The target is a MOSC domain-containing protein from Gammaproteobacteria.

Target sequence: MSLYVAGLAVYPLKSAAGIRVEEARLTPWGLEWDRRWMLVDDQGCFVTQRQMARMALLRVSVENGILQVAAPDMPLLSAIPVDPTALVVTVWSDRVQACTVSAAADEWFTRFLGKSVRLVFFPQSSHRTVDPAWAGTGHCTSFSDGFPLLVTSTSGMDALSELWGKSVDWLRFRPNIVIGGSDQAFAEDDWSKLQINGTNLALVKPCSRCVIPSIDPATSNKDKGFLEMLASVRRQSDGKVYLGQNAIIVSELVEKNTWIHSGDAVSVLASRCKG

Starting minibinder sequence: MTREERREEIRARLEELRREPTGSGDRRVVILAQAMRHQLRSAESPEERRKIAEEAFKMMRKVVEELPEERKPTGLEYIRLLRELVASDFIEDL

This is the structural model for those sequences.
């Protein structure tokens, strides 16, 4: 069985539309620029598609470290920092040092979403620890849900498409790395360690899923019955629904430019026991 | 025959059935079995295991009942072999 990188995506603004890429640089926080920006409410708490499905319509890119944002009926936003100031924001149970971007960006997002929000950035000087109970010590992430990388498989998407009777776009699950070449549905559940282009990844925690996968990434509309179909095959004994594996980088390559490309060969270095 | 010899016999027959275009009856039966493996792996009690297996086999039976009559026997054989693997706690072979 020949495994390969079938897809790559980054999500520079948390909960906005993803960017399919043909290559991506690895950093200590995951793929470069992934979840480096986030929207917060007036209490400093993160805002996601769970509260505001229209965030799926935000199209982003990053040019020279500057977030570019497009949305229906809005002028293009270039989120150039103006006098960035430090603040503490909340993402899930974590309090994280971030910085402001600009009042113009805050006004832009507030107008599009119809709710007062601020755009914040995760600077290189900040630190957010991955839960050591799952990953051990020494791992960090940005504004992600808790891990720097999410890994899924084409075989899982193919299985869901067959059961649902419609093609399932893997972007619904917001993975960073999609692995092809397995004929086993949800094959990533069987892997504990992968090597991609000389870089080792540990797959350390199943990813629980909420309402976001039911949101069509092209339109922001919820697909009726999608979560029910997903639950029928992915609900585990704890009552939660899982798809994909949270991953960390376990190679000593942070000081070098390390790239992953679509088509790169993937090796399974360790499988989840037991049989 | 030993428990392990029966396991190998079932594994070989399932592999033979999967080589045929209609050997499992329908691709969805294979998918549901693979999904059930992951769900059973999460079970912490015999009662949880039983509930997971009952629901999965219910879905597989529904798929087989929708098949042309000529494919139902192989689909039912496939499900029967899967039931034996689950009953013998050989879930990694699903």
């Amino acid at each position: 069985m020949s495994l390969y990188v079938a897809g790559l995506a980054v999500y520079p603004l948390k909960s906005a539309a993803g960017i399919r890429v043909e290559e991506a640089r690895l950093t200590p926080w995951g793929l470069e620029w992934d979840r480096r920006w986030m929207l917060v409410d007036d209490q400093g708490c993160f805002v996601t598609q769970r509260q505001m499905a229209r965030m799926a319509l935000l199209r982003v890119s990053v040019e020279n470290g500057i977030l570019q944002v497009a949305a229906p009926d809005m002028p293009l936003l270039s989120a150039i920092p103006v006098d960035p100031t430090a603040l503490v924001v909340t993402v899930w149970s974590d309090r994280v040092q971030a910085c402001t971007v600009s009042a113009a960006a805050d006004e832009w997002f507030t107008r599009f979403l119809g709710k007062s929000v601020r755009l914040v950035f995760f600077p290189q000087s900040s630190h957010r620890t991955v839960d050591p109970a799952w990953a051990g010590t020494g791992h960090c992430t940005s504004f992600s849900d808790g891990f720097p990388l999410l890994v899924t498989s084409t075989s899982g998407m193919d299985a869901l498409s067959e059961l649902w009777g419609k093609s399932v776009d893997w972007l619904r699950f917001r993975p960073n790395i999609v692995i092809g070449g397995s004929d086993q549905a949800f094959a990533e559940d069987d892997w504990s360690k992968l090597q991609i282009n000389g870089t080792n990844l540990a797959l350390v925690k199943p990813c629980s899923r909420c309402v976001i996968p039911s949101i069509d990434p092209a339109t922001s509309n919820k697909d009726k019955g999608f979560l029910e179909m997903l639950a029928s095959v992915r609900r585990q004994s704890d009552g939660k629904v899982y798809l994909g594996q949270n991953a960390i980088i376990v190679s000593e390559l942070v000081e070098k430019n390390t790239w992953i490309h679509s088509g790169d060969a993937v090796s399974v270095l360790a499988s989840r026991c037991k049989g | 025959m030993t428990r392990e010899e029966r396991r190998e016999e079932i594994r070989a027959r399932l592999e033979e059935l999967r080589r045929e275009p209609t050997g499992s009856g329908d691709r969805r039966v294979v998918i549901l079995a693979q999904a059930m493996r992951h769900q059973l792996r999460s079970a912490e009690s015999p009662e949880e295991r039983r509930k997971i297996a009952e629901e999965a086999f219910k879905m597989m039976r529904k798929v087989v009942e929708e098949l042309p009559e000529e494919r139902k026997p192989t689909g039912l054989e496939y499900i029967r072999l899967l039931r034996e693997l689950v009953a013998s706690d050989f879930i990694e072979d699903l």

All structures and binding outcomes here are computer predictions, not measurements.

## Trial 1

What happens when the binder takes two replacements in helix 2, R to K at position 28 and Q to F at position 39?

Result: The pair is predicted to destabilize the complex severely, leaving no reliable binding arrangement. In the starting design, R28 rests against target L163, while Q39 touches V233 and hydrogen bonds to the R235 backbone. Phenylalanine cannot make that bond, though either replacement could be responsible. The starting design remains the parent.

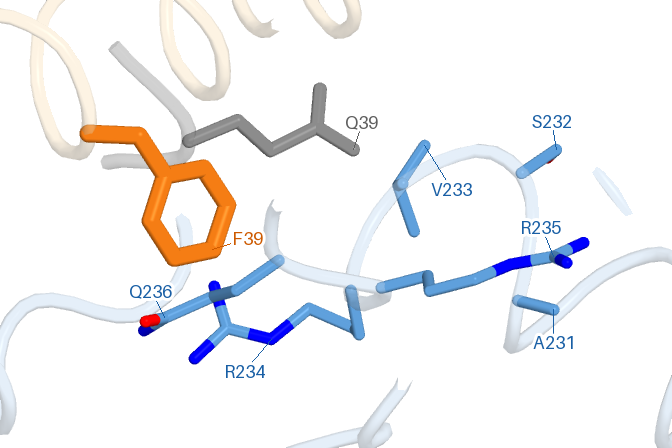
Q to F at position 39 near target V233 and R235, with the old side chain gray, the new one orange and target residues blue. In every panel, a dashed line is a polar contact in that particular model; the text counts only contacts that most of the models share.

## Trial 2

How does helix 2 respond to R to Y at position 37 and H to N at position 38?

Result: The variant ranks far lower, has no dependable placement and is dropped. The parent's R37 forms a salt bridge with target D190, and H38 hydrogen bonds to the A185 backbone while nestling against F186 and D189. Losing the positive charge, the histidine ring or both may explain the fall.

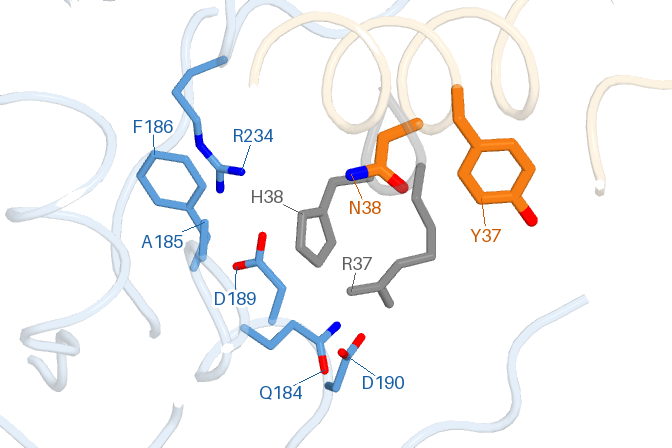
R to Y at position 37 and H to N at position 38, near target A185, F186, D189 and D190.

## Trial 3

What follows from M to Y at position 59, in helix 3, and E to D at position 92, in the binder's tail?

Result: The predicted effect is strongly negative, so neither is kept. The parent's M59 lies against target S232, and E92 meets the target's last residues, K274 and G275. A rigid tyrosine may fit poorly where flexible methionine sat, but the variant's placement is uncertain and the two effects cannot be separated.

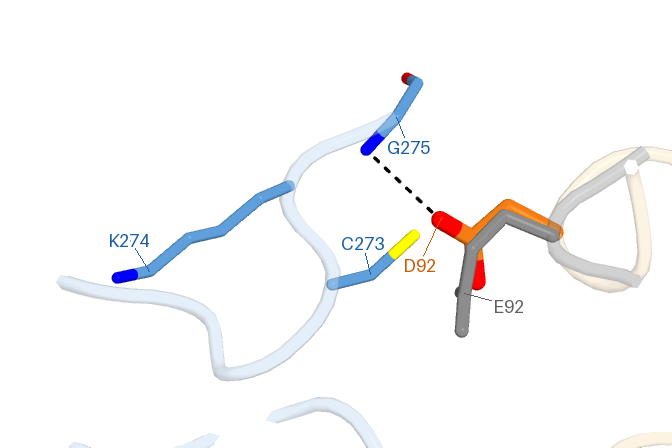
E to D at position 92, beside target C273, K274 and G275.

## Trial 4

What is the effect of L to I at position 32 with Q to N at position 34, both in helix 2?

Result: This design ranks well below the parent and is discarded, with no trustworthy complex to inspect. L32 normally touches target L163. Q34 lies along target Q184 and A185, hydrogen bonding to Q184 and to the A185 backbone. The shorter asparagine may not reach these partners, and isoleucine's branching may disturb the helix or its fit.

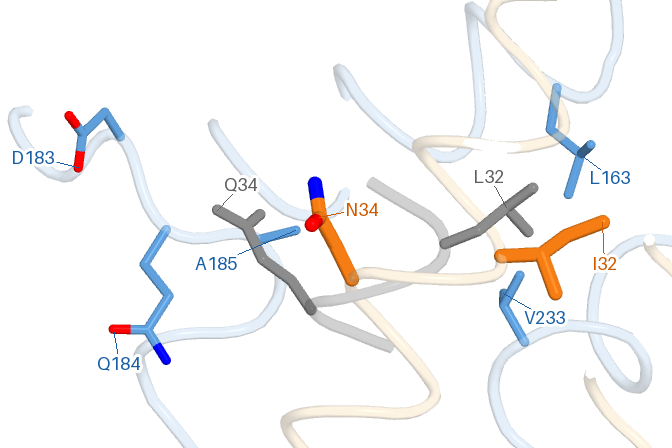
L to I at position 32 and Q to N at position 34, near target L163, Q184 and A185.

## Trial 5

What does E to F at position 92 do alone?

Result: It is predicted to destabilize the complex greatly and is not retained. The binder no longer settles convincingly on the target. Its E92 had lain against target K274 and G275, where the lysine and the chain end plausibly suit a polar side chain better than a hydrophobic ring.

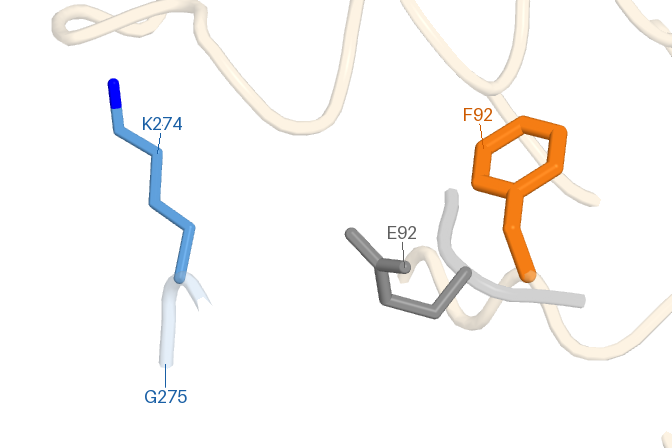
E to F at position 92, next to target K274 and G275.

## Trial 6

How does Q to E at position 34 fare?

Result: The variant ranks far lower, with its placement unresolved, and the parent keeps Q34. Glutamate has nearly the same shape but cannot donate hydrogen bonds, which may matter for the links to target Q184 and A185. It also brings negative charge near target D183. Together with trial 4, this suggests that both length and a neutral amide count.

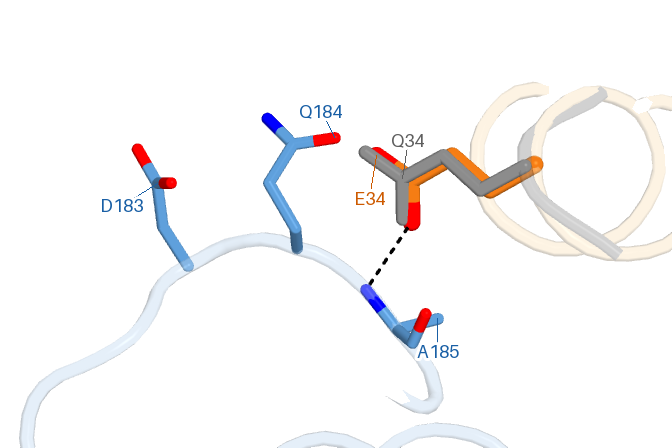
Q to E at position 34, beside target D183, Q184 and A185.

## Trial 7

What comes of Q to Y at position 39?

Result: The predicted effect is large and negative, and the parent stands. No credible complex emerges. Tyrosine can form hydrogen bonds, but its bulky ring probably cannot reproduce the way Q39 fits beside target V233 while reaching the R235 backbone.

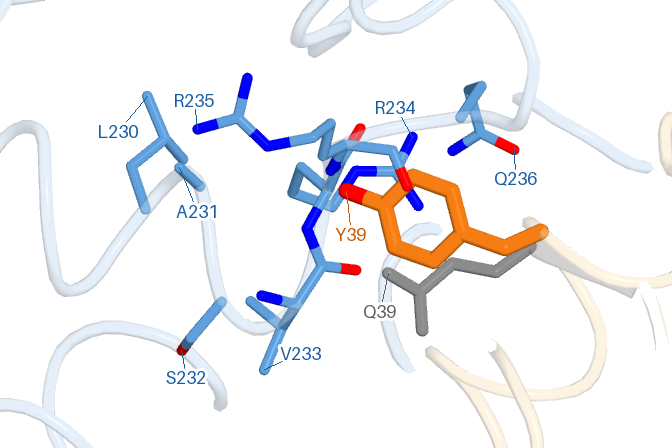
Q to Y at position 39, overlaid on the parent's pose near target V233 and R235.

## Trial 8

What about Q to N at position 39 with A to L at position 43, in the loop after helix 2?

Result: The pair ranks much lower and is set aside, again without a reliable arrangement. Asparagine keeps the amide but may fall short of the target's R235 backbone. Binder A43 only grazes target S237, and leucine could crowd that spot. Either explanation remains possible.

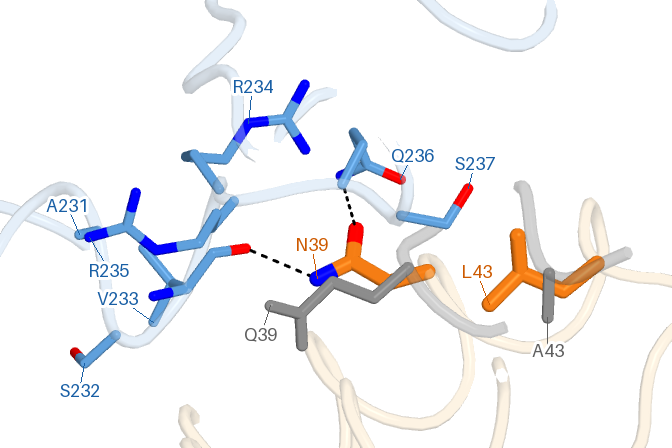
Q to N at position 39 and A to L at position 43, near target V233, R235 and S237.

## Trial 9

How does the complex respond to R to H at position 41, in helix 2?

Result: This replacement is predicted to stabilize the complex, and the variant becomes the parent. R41 formed a salt bridge with target D190, whereas H41 leans against target K274. Elsewhere, binder Q34 loses its hydrogen bond to Q184, and binder E92 loses contact with G275.

Those losses make the gain hard to explain from contacts alone. One possibility is that R37 already satisfies D190, and a compact, mostly neutral histidine is a better neighbour for the positive K274.

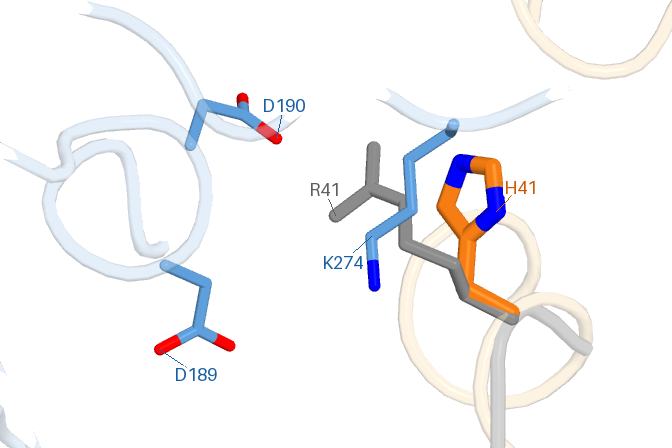
R to H at position 41, near target D189, D190 and K274.

## Trial 10

What happens with H to R at position 41 and E to D at position 92?

Result: The design ranks lower, so H41 and E92 stay. Arginine regains the salt bridge with target D190 but gives up histidine's contact with K274. The parent's E92 only brushes K274, and D92 is similarly loose against K274 and G275. The drop agrees with the preference for histidine in trial 9, although D92 may contribute.

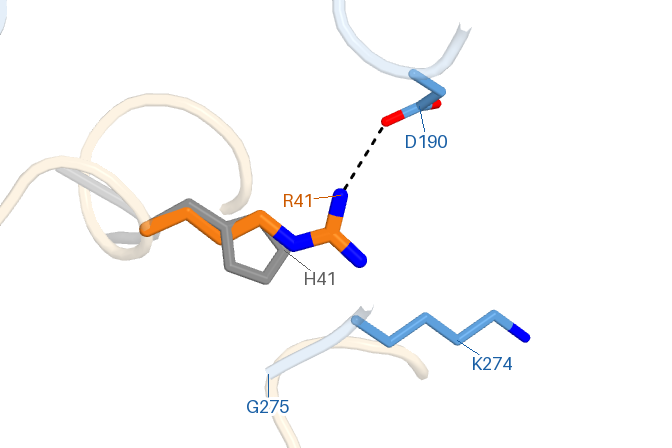
H to R at position 41, near target D190, K274 and G275.

## Trial 11

What do R to Y at position 27 and L to E at position 32 do in helix 2?

Result: Together they are predicted to destabilize the complex sharply, and both are dropped. The binder's position becomes uncertain. In this parent, R27 forms a salt bridge with target E162, and L32 sits against L163. Tyrosine removes the charge pairing, while glutamate puts a charge on a hydrophobic patch, so either could be costly.

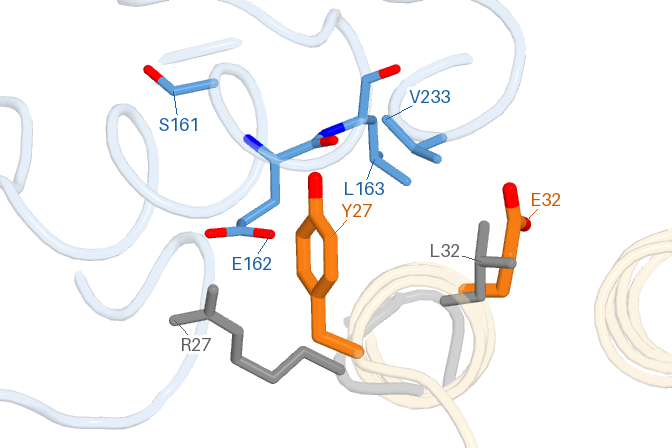
R to Y at position 27 and L to E at position 32, overlaid on the parent's pose near target E162 and L163.

## Trial 12

What follows from P to L at position 21, in helix 1, and E to K at position 44, in the loop after helix 2?

Result: The predicted effect is positive, and both replacements enter the parent. Neither position holds a consistent target contact before or after. Elsewhere, the backbone of binder R27 gains a hydrogen bond to target E162, while binder D26 moves close to that same acid, a potentially repulsive pairing. An indirect change in the binder's shape or charge may help, but the contacts do not establish the cause.

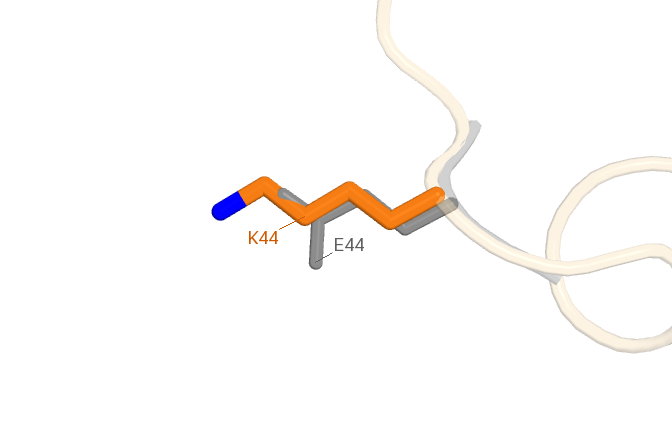
E to K at position 44, with no target residue close enough to be drawn.

## Trial 13

How does L to N at position 76, in helix 4, combine with E to D at position 92?

Result: The variant ranks higher and becomes the parent. Position 76 has no lasting target contact with either residue. E92 had only skimmed target C273, whereas D92 rests against K274 and hydrogen bonds to the G275 backbone.

The shorter acid may anchor the tail better here. However, D92 also appeared in the lower-ranking variants of trials 3 and 10, so any benefit may depend on its surroundings, and N76 could share the credit.

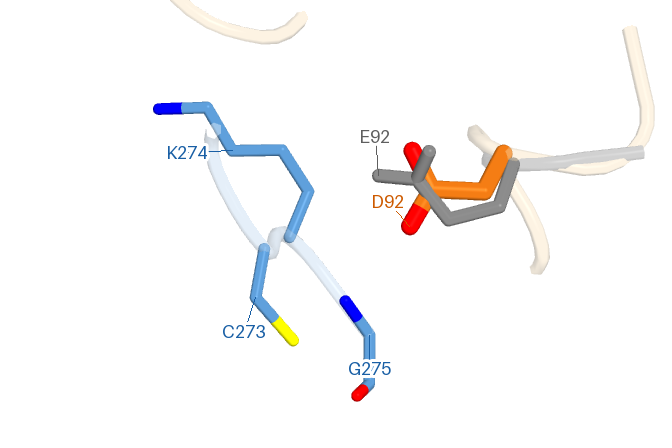
E to D at position 92, next to target C273, K274 and G275.

## Trial 14

What is the outcome of R to H at position 37 with D to Y at position 92?

Result: The predicted effect is strongly negative, and the parent is unchanged. The salt bridge from R37 to target D190 gives way to a glancing contact from H37. Y92 loses aspartate's hold on K274 and G275 without finding a stable alternative. Both losses plausibly matter, echoing trials 2 and 5.

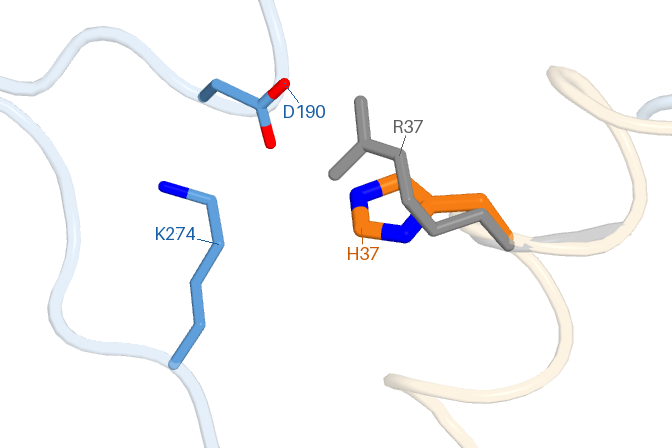
R to H at position 37, near target D190 and K274.

## Trial 15

What happens with A to S at position 35, in helix 2, and M to E at position 59?

Result: The pair ranks far lower, yields no convincing complex and is not kept. The parent's A35 sits against target V233, and M59 against neighbouring S232. Both replacements make these nonpolar side chains polar, and burying either new group could be unfavorable.

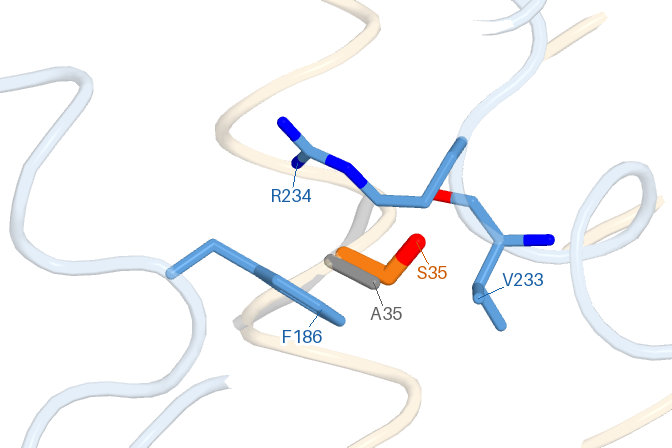
A to S at position 35, overlaid on the parent's pose near target F186, V233 and R234.

## Trial 16

How does A to S at position 35 fare alongside Q to K at position 39?

Result: This combination is predicted to destabilize the complex heavily, and the parent is retained. Both original residues touch target V233, and the variant has no dependable placement. Serine adds a hydroxyl beside that hydrophobic residue, while lysine replaces the amide bonded to the R235 backbone with a charge. Their separate effects are unknown.

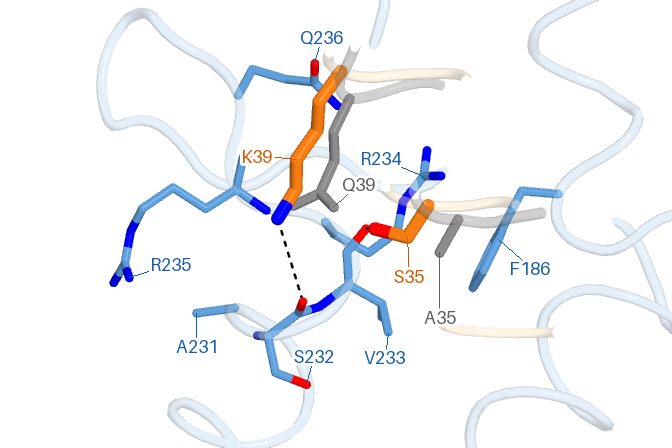
A to S at position 35 and Q to K at position 39, near target V233, R234 and R235.

## The final design

The best design comes from trial 13. It carries L21, H41, K44, N76 and D92, ranks far higher than the start, and has a confidently predicted interface.

Final sequence: MTREERREEIRARLEELRRELTGSGDRRVVILAQAMRHQLHSAKSPEERRKIAEEAFKMMRKVVEELPEERKPTGNEYIRLLRELVASDFIDDL

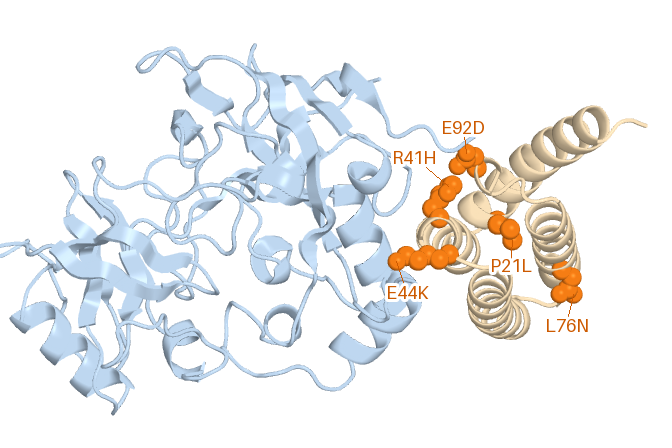
The final complex, with the target pale blue, the binder pale orange and side chains that differ from the start as orange spheres.

## What this target wants

The predictions favor an interface carried by binder helix 2. Its early residues R27, R28, I31 and L32 cover the target helix bearing A159, E162 and L163. Nonpolar A35 and, from helix 3, M59 meet target V233 and S232. These appear to suit their sites, although they were changed only in pairs or, for I31, not at all.

Glutamine is favored at binder positions 34 and 39, where its length and neutral amide reach the target backbone at A185 and R235. Binder H38 hydrogen bonds to the A185 and F186 backbones, and the untested S42 bonds to Q236 and S237. Near target D190 and K274, the predictions favor arginine at position 37, histidine at 41 and an acid at 92, with aspartate in the best design.

The clearest things to avoid are glutamate at 34, tyrosine at 39 and phenylalanine at 92, each strongly unfavorable on its own in the predictions. Paired replacements also argue for caution with shortening the glutamines, removing the charge at 37, or adding polar groups against target L163 and V233.